The target is an ArsR/SmtB family metalloregulator transcription factor from Nicoliella spurrieriana: MLSNINRLKILYLLDGQALSVNQIAEAIQLEQSAVSHQLKILRDFQLVNVNQVGKNKEYQVDDPHIFDIINEAVEHSDHVMRGVEHGK

The starting design is a minibinder of 75 residues: SNKEEIKKAIIEAADEAEEKAKENGIYKSEDLLQVSLAAALAFIRKMKKKGASREEIEEIFEIADEVIDEKEAQQ

Predicted starting complex, target first:
Amino acid sequence: MLSNINRLKILYLLDGQALSVNQIAEAIQLEQSAVSHQLKILRDFQLVNVNQVGKNKEYQVDDPHIFDIINEAVEHSDHVMRGVEHGK
Amino acid sequence: SNKEEIKKAIIEAADEAEEKAKENGIYKSEDLLQVSLAAALAFIRKMKKKGASREEIEEIFEIADEVIDEKEAQQ
Repeated sequence: MLSNINRLKILYLLDGQALSVNQIAEAIQLEQSAVSHQLKILRDFQLVNVNQVGKNKEYQVDDPHIFDIINEAVEHSDHVMRGVEHGK
Repeated sequence: SNKEEIKKAIIEAADEAEEKAKENGIYKSEDLLQVSLAAALAFIRKMKKKGASREEIEEIFEIADEVIDEKEAQQ
């Protein structure tokens, strides 16, 4: 029920595209209610947003201030991964 | 091994993201877990941009899941 991999899969699937709950559920083989629950968690933390497209709601990865913080951290980690670190 | 290096990199990215989130007023463990999840995504995006194959991306996904599960278990 609680599955971090499912939230990560949803985020990855939405990277670069906007999809409805039905499309996400089909893509990752989960029930629509489980997908909706995960999307609520992600939306409450502002990692995804929702837009009305015709009669359907579509979700996509949001680009809030928190992503700026996260991208900076990932850039720093890349330097460490590349080998010897001389001060960070 | 390659898995060990990838796992170390994901852990470091997640840990640094959580530390920066704390500096910005995010302290709840549930919120920090979401920060770590987003850091894992950002890492995966970076590896894809660097030309990681579909198979490598799937492996990185599984490793990221391990890291996030381990962080959740520590809460």

The site on the target is mostly helical. One side presents Asn4, Arg7, Leu8, Leu11 and Tyr12, with Asp15 in the loop beyond. Phe45, Leu47, Phe67, Ile70 and Val74 form a hydrophobic surface, with Glu75 and Asp78 toward one end. The binder lays its second helix across this site, flanked by its first and third. All structures and outcomes here are predictions of the interface and its quality, untested by experiment.

The first variant, A38Q, replaces a small residue in the binder's second helix that packs against the target's Leu47, Phe67 and Ile70. It underperforms in silico, and the model cannot place it with confidence. In this starting context, a longer polar side chain may be hard to fit among those hydrophobic groups.

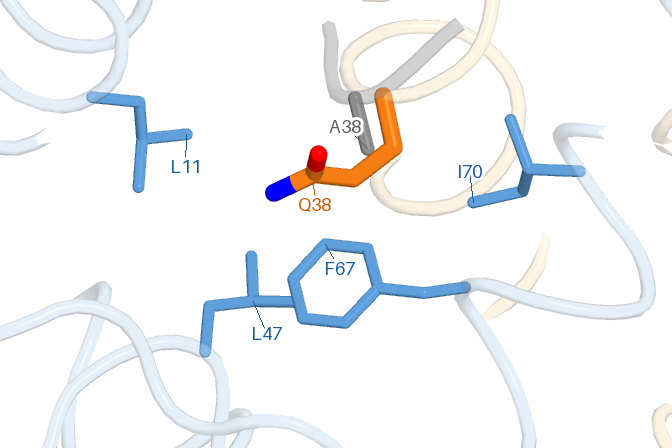
A38Q, with the old side chain in gray, the new one in orange, and target residues Leu11, Leu47, Phe67 and Ile70 in blue. Only one of the repeated predictions is pictured each time, with dashes for its possible hydrogen bonds; a bond that most other predictions lack is treated as absent in the text.

F43P+R45A alters the same helix, where Phe43 touches the target's Met81 and Arg45 forms a salt bridge with its Asp15. The pair is computed to be highly unfavorable, with no reliable docking. Proline tends to break helices and alanine cannot pair with a charge, so either swap could be responsible.

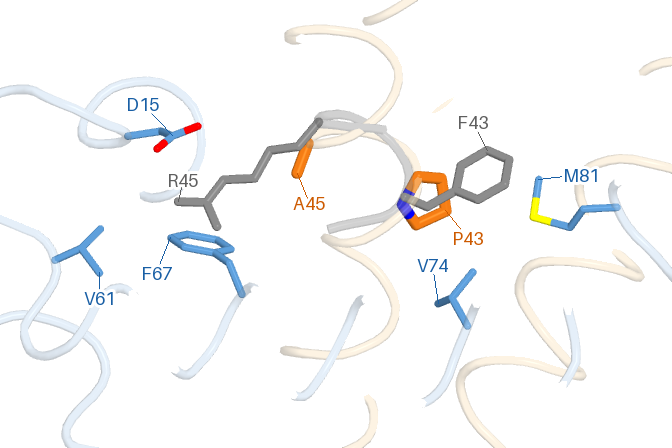
F43P+R45A, shown with target residues Asp15, Val61, Phe67, Val74 and Met81.

In the binder's third helix, A64Q changes an alanine that only grazes the target's Leu8. This variant is far less likely to bind, by the model, and has no well-defined position on the target. A residue with little target contact may still lack room to grow.

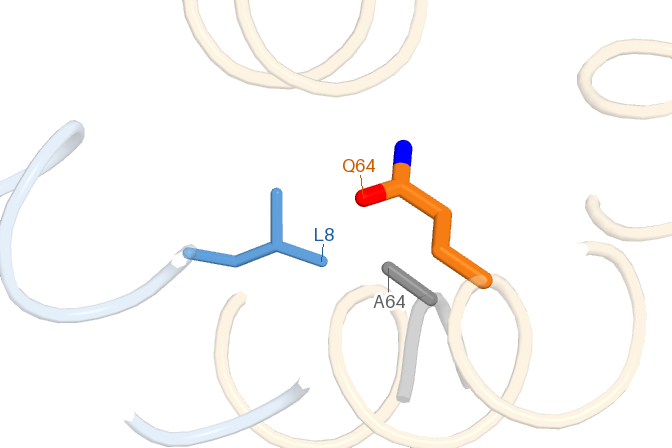
A64Q beside the target's Leu8.

A21D+K46N changes Ala21, which brushes the target's Ile69, and Lys46, which pairs with its Asp78. The computed result is about even, and neither swap is kept. Asp21 makes no lasting contact, while Asn46 gives up the salt bridge and rests on the target's Val74. Small gains and losses elsewhere may cancel, and the bridge appears dispensable here.

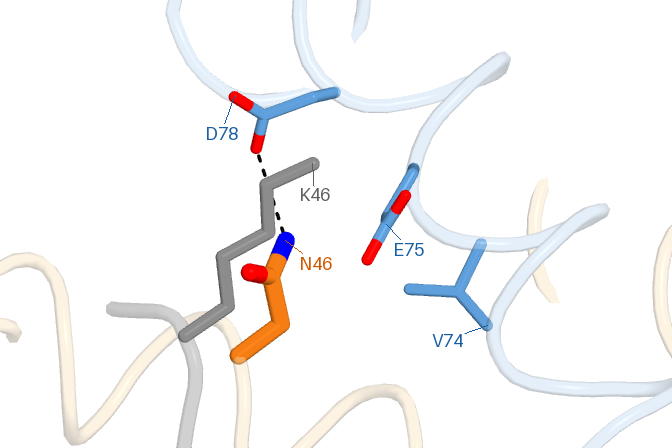
K46N with target residues Val74, Glu75 and Asp78.

Four swaps come together in E16T+K20N+R45N+F61I. The binder's Glu16 hydrogen-bonds to the target's His76, Lys20 and Arg45 pair with target residues Glu72 and Asp15, and Phe61 lies against Leu8, Lys9 and Tyr12. The combination underperforms in silico. Thr16 loses His76, both salt bridges give way to hydrogen bonds from asparagine, and Ile61 keeps Leu8 and Tyr12. Weaker polar contacts are a plausible cause, but no single swap can be blamed.

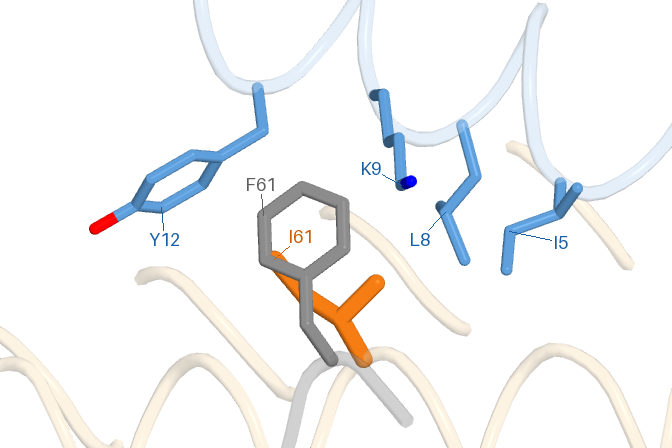
F61I among target residues Ile5, Leu8, Lys9 and Tyr12.

The binder's Gln34 hydrogen-bonds to the target's Arg7 and packs on its Phe45. Changing it alone, as Q34K, is computed to be unfavorable. Lys34 stays on Phe45 and bonds to its backbone, but the link to Arg7 disappears. A positive charge near that arginine may carry a cost.

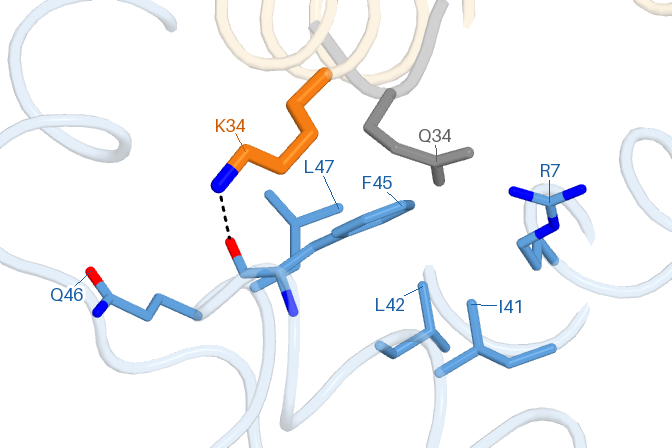
Q34K with nearby target residues, including Arg7, Phe45 and Leu47.

A17I+Q34E puts the opposite charge at that position and enlarges Ala17, which lightly touches the target's Ile69, Ile70 and Ala73. By the model, this variant is less likely to bind, and its placement is uncertain. Isoleucine may crowd the first helix, or glutamate may sit poorly beside the target's Phe45.

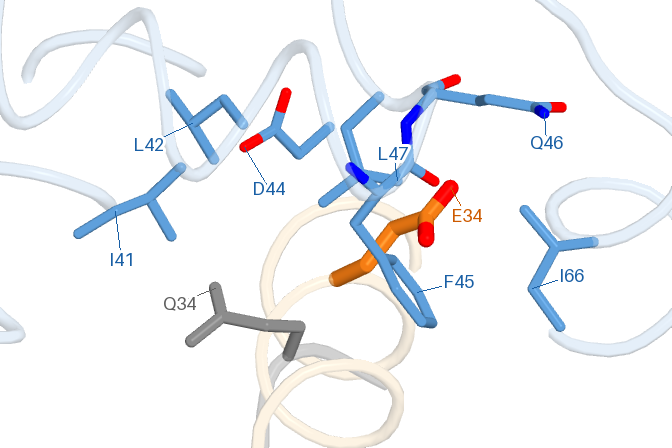
Q34E, with the variant laid onto the earlier design's pose, near target residues including Asp44, Phe45 and Leu47.

A13V+N24R+F61S+E72K changes binder residues that contact, respectively, the target's Val74, its Ile69, the patch around Leu8, and Asn4. The set underperforms badly in silico and yields no trustworthy complex. Serine in place of phenylalanine removes much hydrophobic surface, although the other swaps could matter as much.

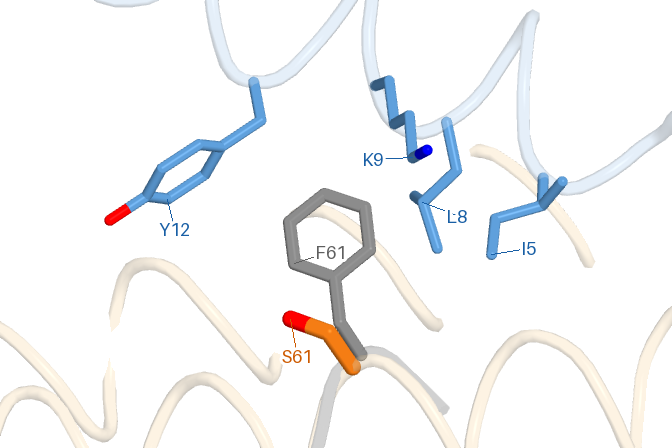
F61S, with the variant laid onto the earlier design's pose, beside target residues Ile5, Leu8, Lys9 and Tyr12.

F61I now appears alone, replacing the ring that lies against the target's Leu8, Lys9 and Tyr12. It outperforms the starting sequence in silico and becomes the working design. Ile61 retains Leu8 and Tyr12 and no contact is added, so the contacts do not explain the gain; a compact branched side chain may simply fit better. The earlier loss with E16T+K20N+R45N+F61I therefore probably comes from the other swaps.

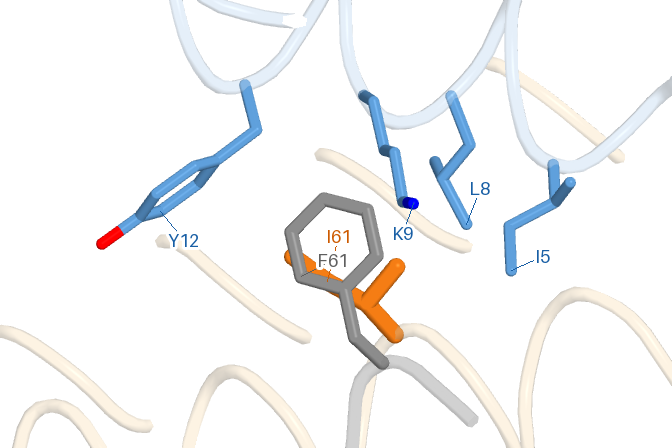
F61I as a single swap, with target residues Ile5, Leu8, Lys9 and Tyr12.

K20A+D65A trims two charged residues: Lys20, now resting on the target's Ile69, and Asp65, which packs on its Ile5 and hydrogen-bonds to that residue's backbone. The pair is computed to be favorable and is carried forward. Ala20 hardly reaches the target, and Ala65 keeps the Ile5 packing without the hydrogen bond. Alanine favors helices and avoids burying charge against isoleucine, which may help at either position.

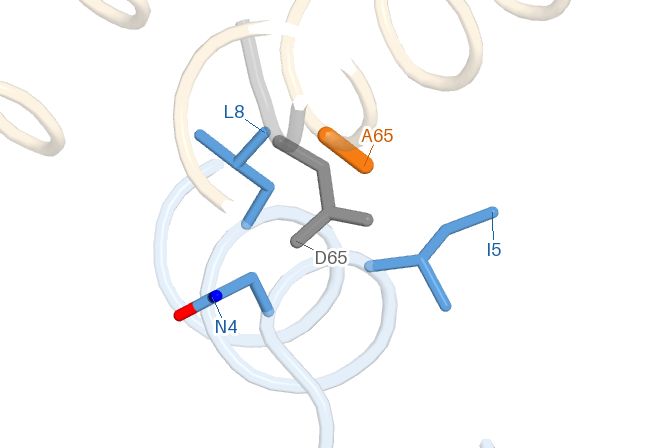
D65A with target residues Asn4, Ile5 and Leu8.

A64V returns to the alanine at the edge of the target's Leu8. The variant is less likely to bind than the working design, by the model. Val64 does pack on Leu8, but the binder's Val35 and Ala38 lose the target's Phe45 and Leu47. As with glutamine, extra bulk here seems to disturb how the binder sits.

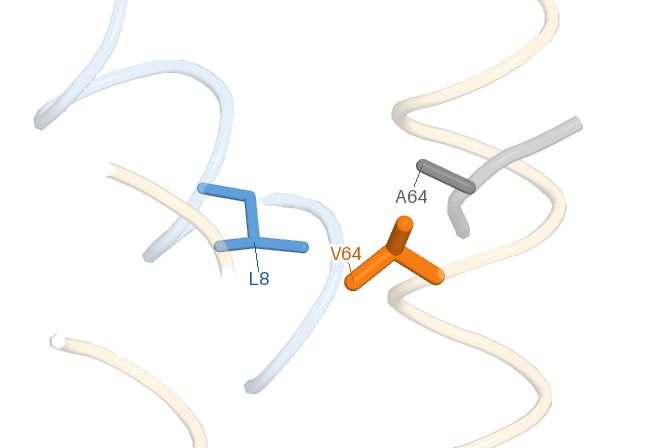
A64V beside the target's Leu8.

A40S adds a hydroxyl to another binder alanine, one that packs on the target's Leu8. The prediction is essentially unchanged, and the working design keeps alanine. Ser40 holds the same contact, probably because it is nearly as small.

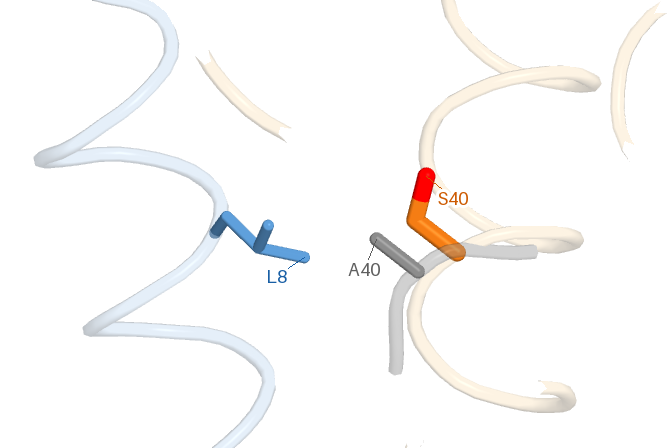
A40S beside the target's Leu8.

L33E+K49R changes two residues of the second helix: Leu33 skims the target's Asn4 and Arg7, and Lys49 has no stable partner. This variant outperforms in silico and becomes the working design. Glu33 forms a salt bridge with the target's Arg7 and Arg49 forms another with its Glu75, while the binder's Lys46 gains contact with Val74. Complementary charges at both ends of the helix are the likely benefit, though their shares cannot be separated.

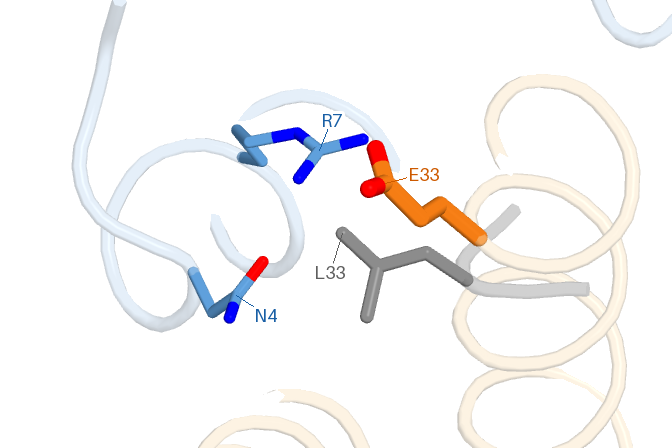
L33E with target residues Asn4 and Arg7.

In A40T+K46M+I61L+A65W, the original Ala40, Ile61 and Ala65 cover the target's Leu8, Tyr12 and Ile5, while Lys46 engages its Val74 and Asp78. The result is computed to be strongly unfavorable, and no dependable binding mode emerges. Tryptophan at a snug alanine position is one suspect. The lost salt bridge seems an incomplete explanation, since the variant with Asn46 tolerates that loss.

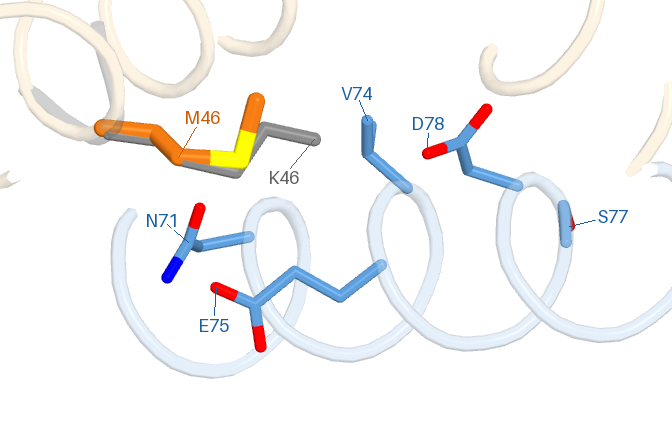
K46M with target residues Asn71, Val74, Glu75, Ser77 and Asp78.

Q34K+A38Q combines two swaps already seen singly. At this stage Gln34 touches the target's Ile41 and Phe45, and Ala38 its Leu47 and Phe67. The variant is about as likely to bind as the working design, by the model, and is not adopted. Lys34 keeps Phe45, while Gln38 extends the packing to Ile70 and hydrogen-bonds to the target's Asn71. Each swap alone sets the starting design back, so their effects appear to depend on the surrounding sequence.

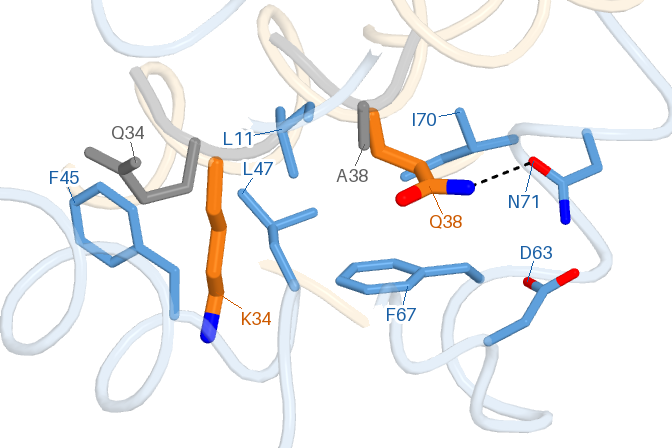
Q34K+A38Q with target residues including Phe45, Leu47, Phe67, Ile70 and Asn71.

S36L+A38Q+I44L+E62L again changes Ala38, along with Ser36, which makes no regular target contact, Ile44, which lies on the target's Leu8 and Tyr12, and Glu62, which touches its Ile5. The combination outperforms in silico, and all four swaps enter the working design. Gln38 again packs on the hydrophobic surface and bonds to Asn71. Leu44 keeps Tyr12, Leu62 offers Ile5 a nonpolar partner, and Leu36 stays off the target. The leucines may also stabilize the helices, so the gain belongs to the set.

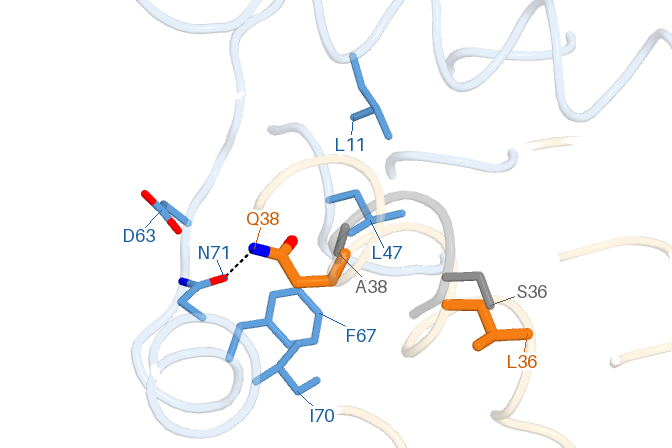
A38Q and S36L with target residues including Leu47, Phe67, Ile70 and Asn71.

E33L+A39I restores leucine where Glu33 pairs with the target's Arg7 and packs on its Phe45, and enlarges Ala39, which just reaches Ile70 and Val74. This is computed to be unfavorable. Leu33 keeps Phe45 and Ile39 packs on Ile70, but the salt bridge is gone. That fits a useful role for Glu33, though crowding by Ile39 could also contribute.

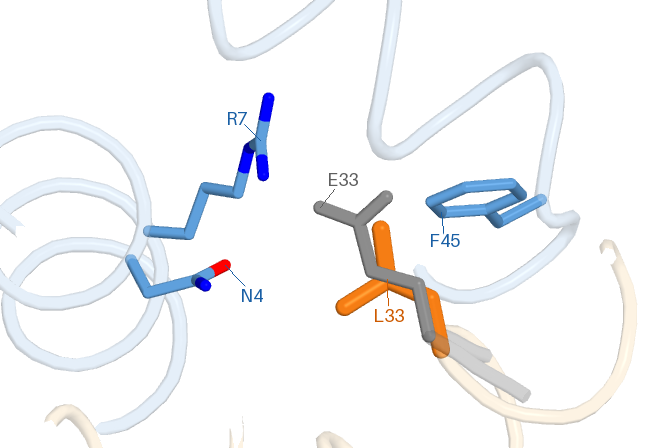
E33L with target residues Asn4, Arg7 and Phe45.

A52I+A65R changes a binder loop residue with no persistent target contact and the alanine lying against the target's Asn4 and Ile5. The variant underperforms in silico. Ile52 remains off the interface and Arg65 touches the same two residues, while the binder's Ile61 loses Lys9 and Gln38 gains a hydrogen bond to the target's Asp63. These shifts give no clear explanation, although a large positive side chain may suit position 65 poorly.

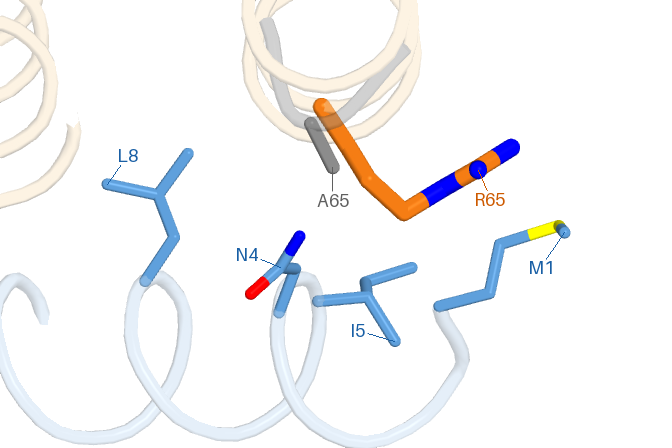
A65R with target residues Met1, Asn4, Ile5 and Leu8.

The best design overall carries K20A+L33E+S36L+A38Q+I44L+K49R+F61I+E62L+D65A. It is far more likely to bind than the starting design, by the model, and its interface is predicted with confidence.

Its sequence is: SNKEEIKKAIIEAADEAEEAAKENGIYKSEDLEQVLLQAALAFLRKMKRKGASREEIEEIILIAAEVIDEKEAQQ

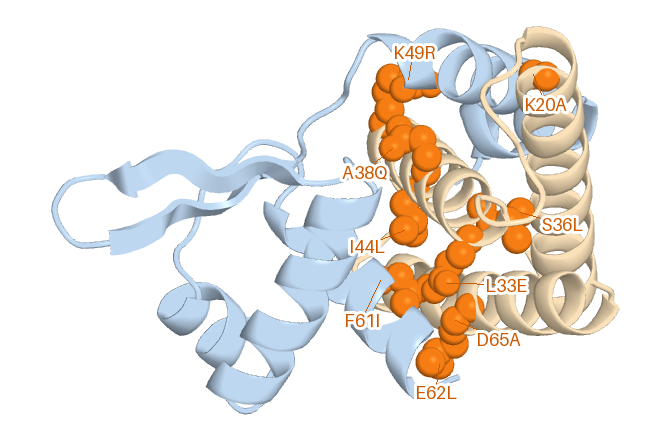
The whole final complex, with the target in pale blue, the binder in pale orange, and side chains that differ from the start as orange spheres.

For this target, the predictions favor a central helix with a largely nonpolar face. Binder residues Val35, Leu37, Leu41, Ala42, Phe43 and Leu44 cover the target from Leu8, Leu11 and Tyr12 across to Ile70, Val74 and Met81. Gln34 suits the edge by the target's Phe45, and Gln38 can combine packing with a hydrogen bond to Asn71, though only in some sequence contexts. Around this face, the favored design matches charges: Glu33 to the target's Arg7, Arg45 to its Asp15 and Asp63, and Arg49 to its Glu75.

On the third helix, the predictions favor modest nonpolar side chains against the target's Ile5 and Leu8: isoleucine at 61, leucine at 62 and alanine at 65. Ile61 is the one improvement shown by a single swap. Position 64 is best left as alanine, and position 40 accepts alanine or serine. The model disfavors enlarging Ala64 and, with less certainty because the swaps come in groups, bulky residues at 65, proline in the central helix, and loss of the salt bridges made by Glu33 and Arg45.